Mutating a nanobody against a Bacteroidota nuclear transport factor 2 family protein

An arginine stands out at this site, a positive charge on a strand beside a patch of aromatic and aliphatic side chains. It belongs to the target, a nuclear transport factor 2 family protein from Bacteroidota, of which the sequence here may be a single domain. All structures and outcomes below are computed predictions, and real binding may differ.

Target: QNMESDFNKHAAEVKTYFTLNGQHTVKIDGNTAIGVSFSQLKMVRENDGKDILSDYSVKYEDIYIFQNDKWLIKERTGHFLIIETKILNN

Starting nanobody (VHH): QVKLEESGGGLVQAGGSLRLSCAASGSTSSLLIMGWFRQAPGKEREFVADIDLTTGDPYYADSVKGRFTIYRDNYKNTVYLQMNSLKPEDTAVYYCNAWDPIRGLNYWGQGTQVTVSS

Predicted starting complex, target first:
Amino acid sequence: QNMESDFNKHAAEVKTYFTLNGQHTVKIDGNTAIGVSFSQLKMVRENDGKDILSDYSVKYEDIYIFQNDKWLIKERTGHFLIIETKILNN
Amino acid sequence: QVKLEESGGGLVQAGGSLRLSCAASGSTSSLLIMGWFRQAPGKEREFVADIDLTTGDPYYADSVKGRFTIYRDNYKNTVYLQMNSLKPEDTAVYYCNAWDPIRGLNYWGQGTQVTVSS
Repeated sequence: QNMESDFNKHAAEVKTYFTLNGQHTVKIDGNTAIGVSFSQLKMVRENDGKDILSDYSVKYEDIYIFQNDKWLIKERTGHFLIIETKILNN
Repeated sequence: QVKLEESGGGLVQAGGSLRLSCAASGSTSSLLIMGWFRQAPGKEREFVADIDLTTGDPYYADSVKGRFTIYRDNYKNTVYLQMNSLKPEDTAVYYCNAWDPIRGLNYWGQGTQVTVSS
């Protein structure tokens, strides 16, 4: 699914949105597993003629289940660890 | 899972004020943005305002700037939309929306009717 397109339907217009994915660890226990991973989310939105960058560092805690010969994310919890906002220079 | 409960809609005369509330419950830790959209009969749903739950920064549609204020409580579970100087054109069903980019999910409230009479 196109995340940028979905976000624009549900928030003020987003000029740029992307994620950078980091380290991921997984512990498997039978048909379930627990994962911990980290990402950066970056979003640029315009406010009063200025481009505002919001930069989020996120920890994910996932529960996976094995179903239909596939591992699926059953549950994902996110925690915003570091948050920074700045006006972008033009 | 996240449940959104809206309140505060009603009938008001032009020039009047209403305050909408949306309370989020459940697994809310990864919600990033909460806000309001509205839909009048025969029209597409349109953005009204939202707020970044991590920074508190508000964003508004041009049609409501200066008249509406979005803000959150200190616990980040409830957002409010203060609607001042209401016009008949503001008549719509107002829907609370919460966006969880971590889970890739959008949550919607049931909608609350706002009717502004001239």

Numbering runs sequentially along each chain, with no antibody scheme. Target residues are labelled as such, and all others belong to the nanobody, either to its binding loops (CDR1 to CDR3) or to its framework. Each variant is built on the reference, meaning the best design so far, which at first is the starting sequence.

Variant 1. S30G in CDR1 and Y59S in CDR2 together underperform in silico. In the reference, Ser30 rests against target Gly78, while Tyr59 lies across target Ala12, Arg45 and Asn47. The variant cannot be placed reliably, so its contacts are unknown. Serine offers much less surface than a tyrosine ring, which is a plausible cost, but the two mutations are not separated.

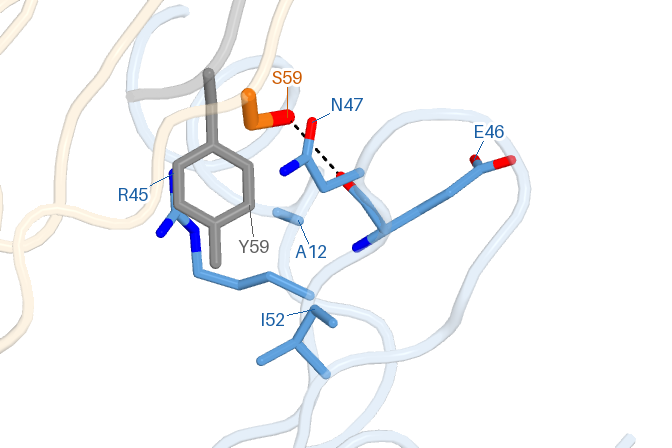
Y59S near target Ala12, Arg45 and Asn47, with the old side chain in gray, the new one in orange and target residues in blue. Each close-up shows one of several predicted models, with close polar atoms joined by dashes; a bond that most other predictions lack is treated as absent in the text.

Variant 2. With S30N and Y59G, predicted affinity falls. Asparagine adds bulk where Ser30 meets target Gly78, and glycine removes the side chain that covers target Arg45 and Asn47. No dependable binding mode emerges. The missing ring is again a suspect, since aromatic faces pack well against arginine.

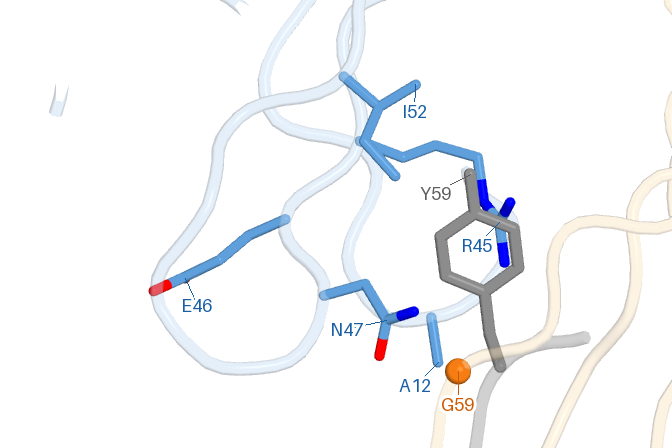
Y59G beside target Ala12, Arg45, Glu46 and Asn47.

Variant 3. D52Q in CDR2 plus W99N in CDR3 is predicted to destabilize the complex. Asp52 normally hydrogen bonds to target Tyr56, and Trp99 sits against target Phe7 and Tyr17. The longer glutamine may miss that bond, and polar asparagine is probably a poor partner for those rings. Without a trustworthy structure, either could be responsible.

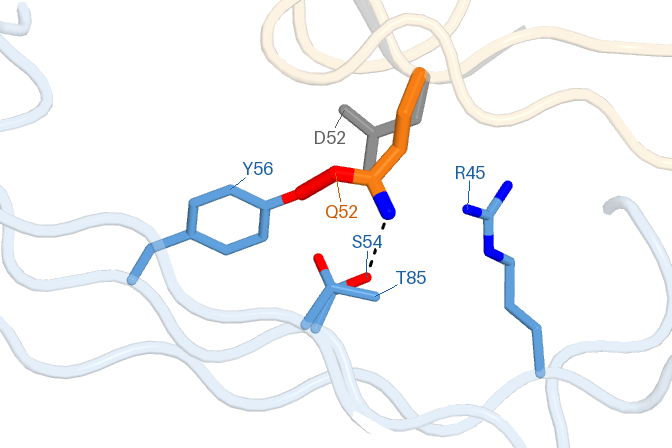
D52Q with target Arg45, Ser54, Tyr56 and Thr85.

Variant 4. The combination of S30I, Y59S and the CDR3 mutation N97F comes out behind in the prediction. Bulky hydrophobic groups replace Ser30, next to target Gly78, and Asn97, which only grazes target His10. The resulting arrangement is uncertain. Crowding is possible, though the Tyr59 ring is also missing once more.

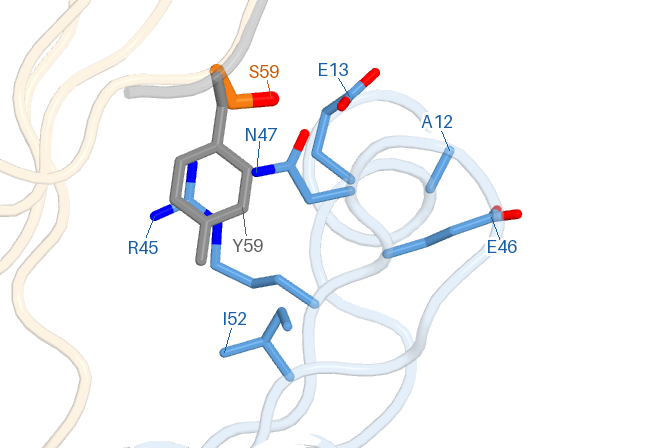
Y59S among target Ala12, Glu13, Arg45 and Asn47.

Variant 5. I33L in CDR1 with N97S leaves predicted affinity about where it was. Ile33 reaches target Phe7 and Met43, whereas leucine keeps only the methionine, and Ser97 has no lasting partner. Framework contacts from Phe47 to target Ala12 and from Trp108 to target His10 also disappear. The contacts do not explain why these losses cost so little. The starting design remains the reference.

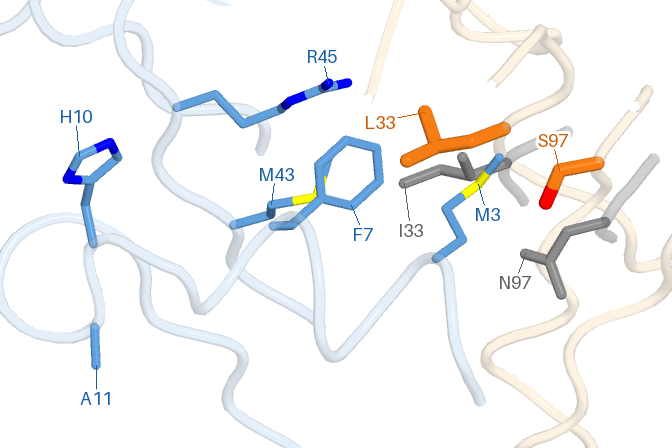
I33L and N97S near target Phe7, His10 and Met43.

Variant 6. T54R and D57N, both in CDR2, outperform the reference in silico. Arg54 keeps the threonine's contacts with target Phe80 and Ile83 and adds target Tyr56, plausibly because its long chain and flat end can lie along aromatic rings. Asn57 brushes target Ile52 as well as Thr85. Elsewhere, Thr55 settles against target Thr85 and Asn106 gains a hydrogen bond to target His10. Both mutations are carried forward, their separate shares unknown.

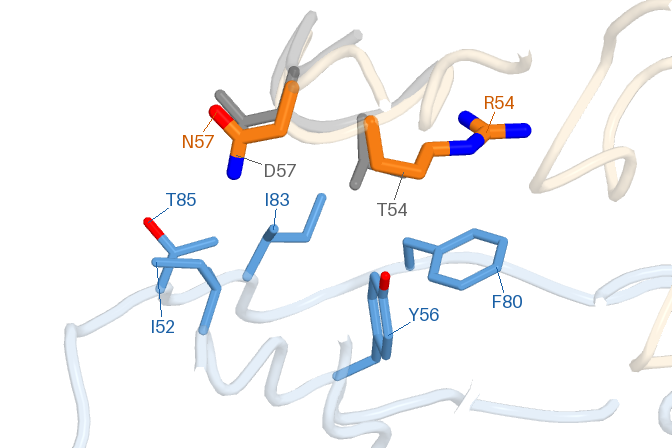
T54R and D57N with target Ile52, Tyr56, Phe80, Ile83 and Thr85.

Variant 7. R54P paired with W99N underperforms the new reference in silico. Proline cannot match the reach of Arg54 over target Tyr56, Phe80 and Ile83, and it may distort the loop. Asparagine again removes nonpolar surface from position 99, which here faces target Phe7, His10 and Tyr17. Both explanations are inferences, as the variant has no convincing placement.

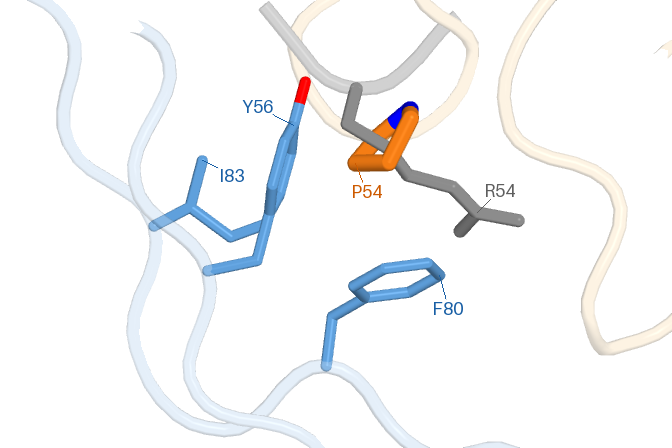
R54P next to target Tyr56, Phe80 and Ile83.

Variant 8. For R54F with Y59E, predicted affinity falls sharply. Phenylalanine looks reasonable for the hydrophobic patch under Arg54, and glutamate might seem a match for target Arg45, yet no well-defined complex results. One reading is that target Arg45 and Asn47 need the broad face of Tyr59, which an opposite charge cannot replace. R54F may also contribute.

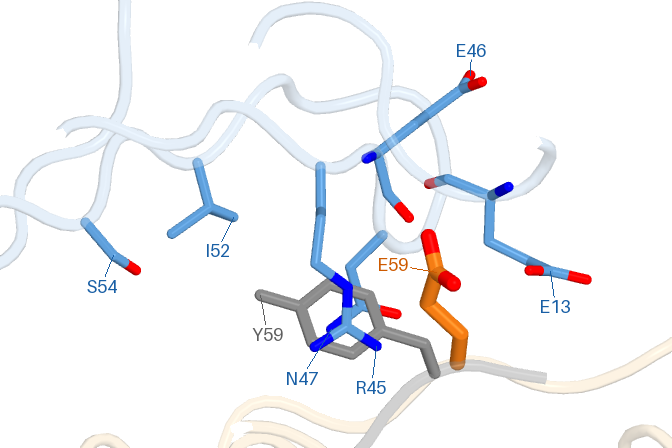
Y59E beside target Arg45, Glu46 and Asn47.

Variant 9. N106Y and Y107W in CDR3 come out level in the prediction. Tyr106 still lies against target His10 but lacks the asparagine's hydrogen bond, and position 107 has no stable contact before or after. Framework Phe37 picks up target Ala11, while Thr55 leaves target Thr85 and Arg103 loses its bond to the backbone of target Arg76. Gains and losses may cancel, and neither mutation is kept.

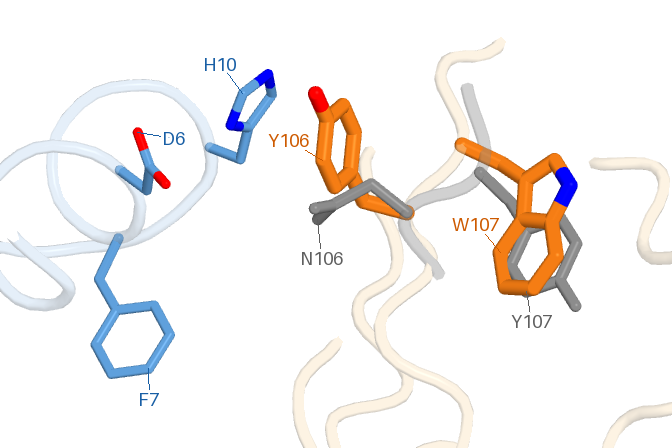
N106Y and Y107W near target Asp6, Phe7 and His10.

Variant 10. D50A in CDR2 and A98G in CDR3 are predicted to destabilize the complex severely. Alanine cannot form the salt bridge that Asp50 makes with target Arg45, and the nanobody's position becomes unclear. Ala98 has no steady partner on the target, so the lost charge pair is the likelier cause, although glycine could also loosen the base of CDR3.

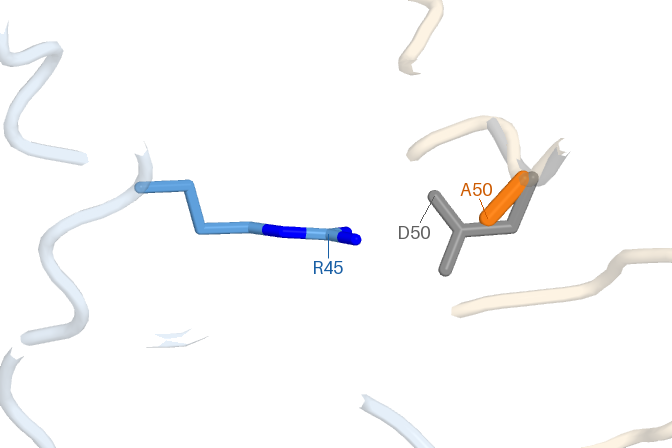
D50A and target Arg45, with the variant superimposed on the earlier design's pose.

Variant 11. D50Y together with Y59K comes out far behind in the prediction. Target Arg45 loses both the carboxylate of Asp50 and the ring of Tyr59, and lysine would bring a like charge close to it. Repulsion, or crowding by the new tyrosine, is plausible, but the modelled complex is too uncertain to show either.

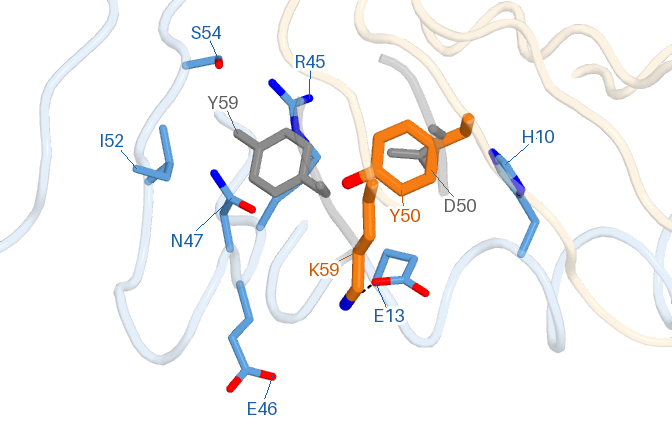
Y59K and D50Y among target Glu13, Arg45, Glu46 and Asn47.

Variant 12. T55S in CDR2, with N106D and Y107M, makes no appreciable difference in silico. Lacking threonine's methyl group, Ser55 only skims target Thr85. Asp106, similar in shape to asparagine, preserves both the packing and the hydrogen bond with target His10. Met107 finds no regular partner, and Arg103 gains packing against target Arg76. The reference stays as it is.

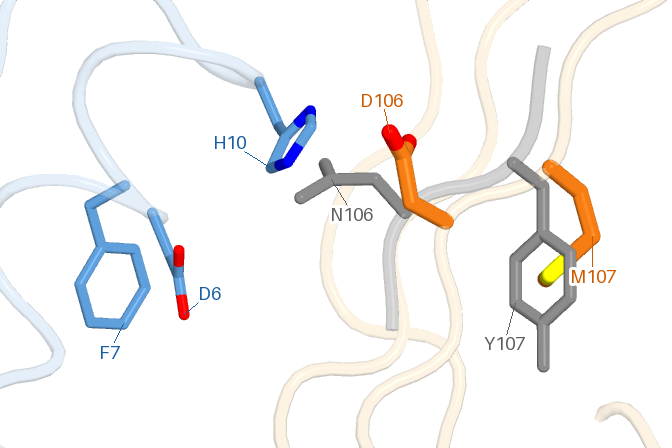
N106D and Y107M with target Asp6, Phe7 and His10.

Variant 13. With R103N and Y107H in CDR3, predicted affinity holds steady. The shorter Asn103 hardly reaches target Arg76 and gives up the hydrogen bond to its backbone, suggesting that this bond is dispensable. His107 is as uninvolved as the tyrosine it replaces, and Asn106 loses its packing against target His10. Neither mutation is adopted.

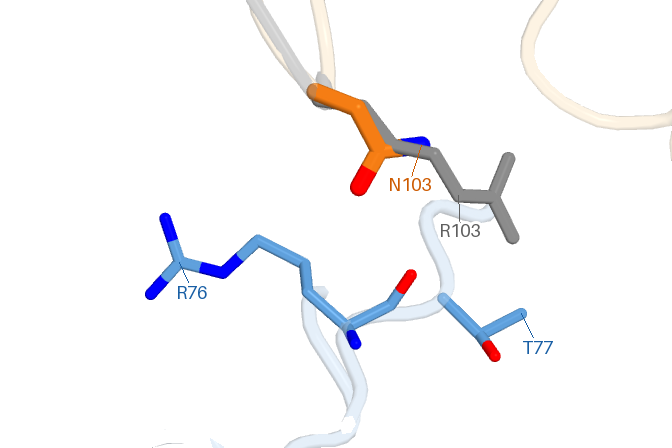
R103N next to target Arg76 and Thr77.

Variant 14. I33N, D52N and P101A, one in each CDR, underperform by a wide margin in silico. Asn33 puts a polar amide where isoleucine meets target Phe7 and Met43. Asn52 removes the charge from the partner of target Tyr56, and Ala101 replaces the rigid ring resting on target Leu41. With no reliable structure, the damage cannot be assigned to any one of them.

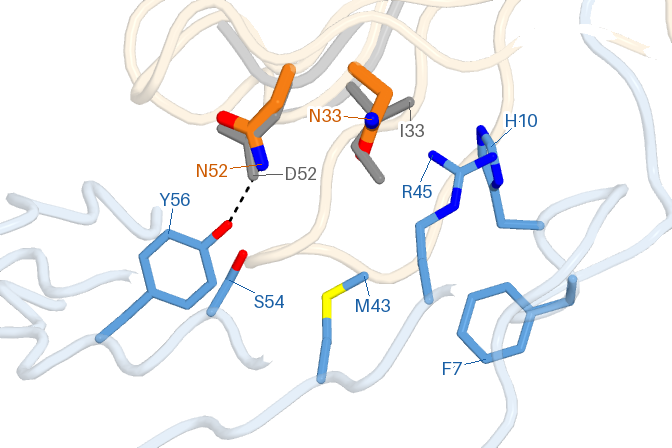
I33N and D52N near target Phe7, Met43 and Tyr56.

Variant 15. N106V and Y107F tie with the reference in the prediction and are not kept. Val106 stays against target His10 although its side chain cannot hydrogen bond, and Phe107 makes no persistent contact. The polar bond from position 106 therefore seems optional.

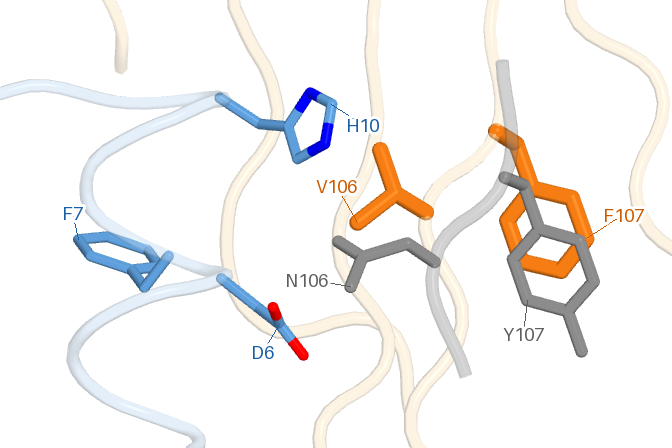
N106V and Y107F beside target Asp6, Phe7 and His10.

Variant 16. S30G with T55I is predicted to leave the stability of the complex unchanged. Ile55 extends from target Thr85 onto target Ser54, Tyr56 and Ile83, and Asn57 gains a hydrogen bond to target Thr85. However, Arg54 loses target Tyr56, so the neighbours may simply trade surface. Gly30 drops the serine's faint contacts with target Gly78 and Phe80. The pair is not retained, but tolerance of glycine here points toward Y59S as the problem in variant 1.

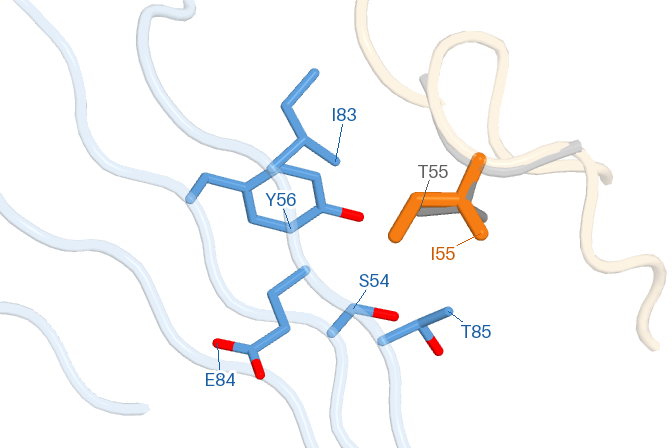
T55I with target Ser54, Tyr56, Ile83 and Thr85.

Variant 17. R103Q, G104S and Y107W, all in CDR3, come out ahead in the prediction. Where arginine bonded to the backbone of target Arg76, Gln103 both hydrogen bonds to that residue and lies against it, perhaps helped by having no positive charge. The previously unengaged positions 104 and 107 lightly touch target Phe7 and Met3, respectively. The nanobody also shifts: Ser29 bonds to the backbone of target Gly78, Trp99 exchanges target Phe7 for Val14, Ile102 exchanges target Arg76 for Leu41, and Arg54 leaves target Tyr56. The benefit may lie in this overall reseating, and all three mutations join the reference.

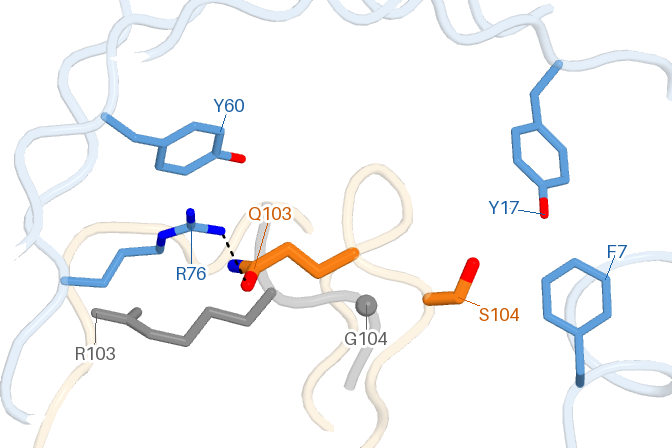
R103Q and G104S near target Phe7, Tyr17, Tyr60 and Arg76, with the old binder superimposed on the new pose.

Variant 18. When L32V in CDR1 is combined with P58N in CDR2, predicted affinity rises. Though smaller than leucine, Val32 keeps target Tyr56 and Phe80 and adds target Leu41, while Arg54 regains target Tyr56. Asn58, like the proline, only grazes target Asn47. A compact side chain may fit the strands more closely, but releasing the proline's backbone constraint could matter too. Both are carried forward.

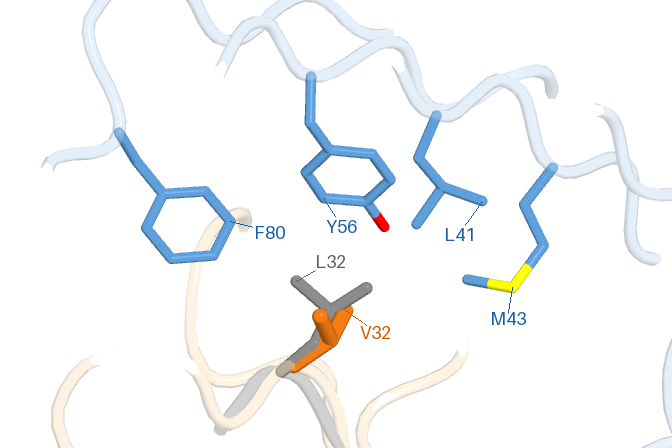
L32V among target Leu41, Met43, Tyr56 and Phe80.

Variant 19. W99V and N106Y are predicted to stabilize the complex. Val99 holds on to target Phe7 and His10 while giving up target Ala11 and Met43. Tyr106 lies against target Asp6 and His10, where asparagine only brushed the aspartate. Ile33 gains target Phe7 and Ala11, and Phe37 also reaches that alanine. Valine may let its neighbours close in while staying nonpolar, unlike the asparagine tried earlier. Neither mutation is tested alone, and both are kept.

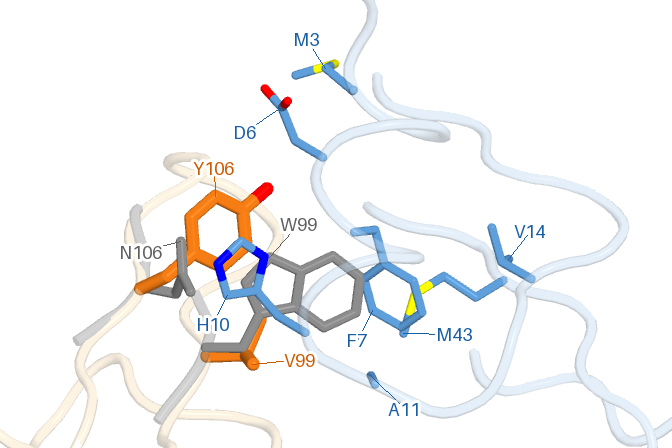
W99V and N106Y with target Asp6, Phe7, His10, Ala11 and Met43.

Variant 19 is the best design overall and far outperforms the start in silico, with a confidently predicted interface. It carries L32V, T54R, D57N, P58N, W99V, R103Q, G104S, N106Y and Y107W.

Final sequence: QVKLEESGGGLVQAGGSLRLSCAASGSTSSLVIMGWFRQAPGKEREFVADIDLRTGNNYYADSVKGRFTIYRDNYKNTVYLQMNSLKPEDTAVYYCNAVDPIQSLYWWGQGTQVTVSS

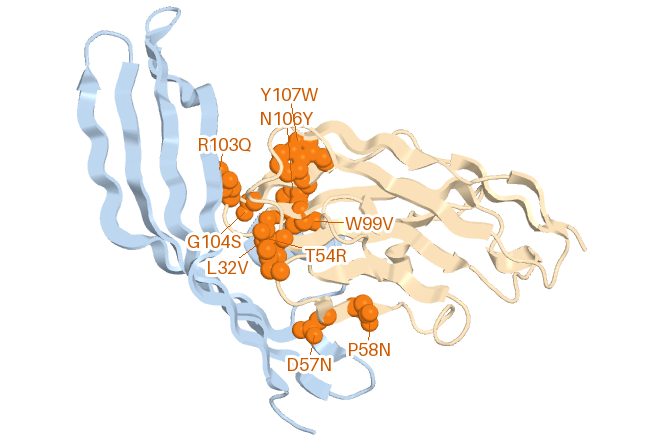
The whole final complex, with the target in pale blue, the nanobody in pale orange and side chains that differ from the start as orange spheres.

Around target Arg45, the predictions favor an aspartate at binder position 50 for the salt bridge and a tyrosine at 59 to cover the arginine and its neighbours. Every variant that replaces either one falls behind, though always alongside other mutations. On the strand surface formed by target Leu41, Tyr56, Phe80 and Ile83, they favor compact hydrophobic residues (Val32, Pro101, Ile102) and the long Arg54, with Asp52 bonding to the target tyrosine. A neutral Gln103 suits target Arg76.

Around target Phe7, His10 and Ala11, the preferred surface is mostly nonpolar, made of Ile33, Val99 and Tyr106 with framework Phe37, Phe47 and Trp108. Fit appears to matter more than size, and positions 55, 106 and 107 accept varied side chains. The predictions argue against losing the charge at 50, putting small or charged residues at 59, or placing a polar amide at the hydrophobic positions 33 and 99. They also suggest caution about replacing Asp52 or Pro101, and about proline or phenylalanine at 54.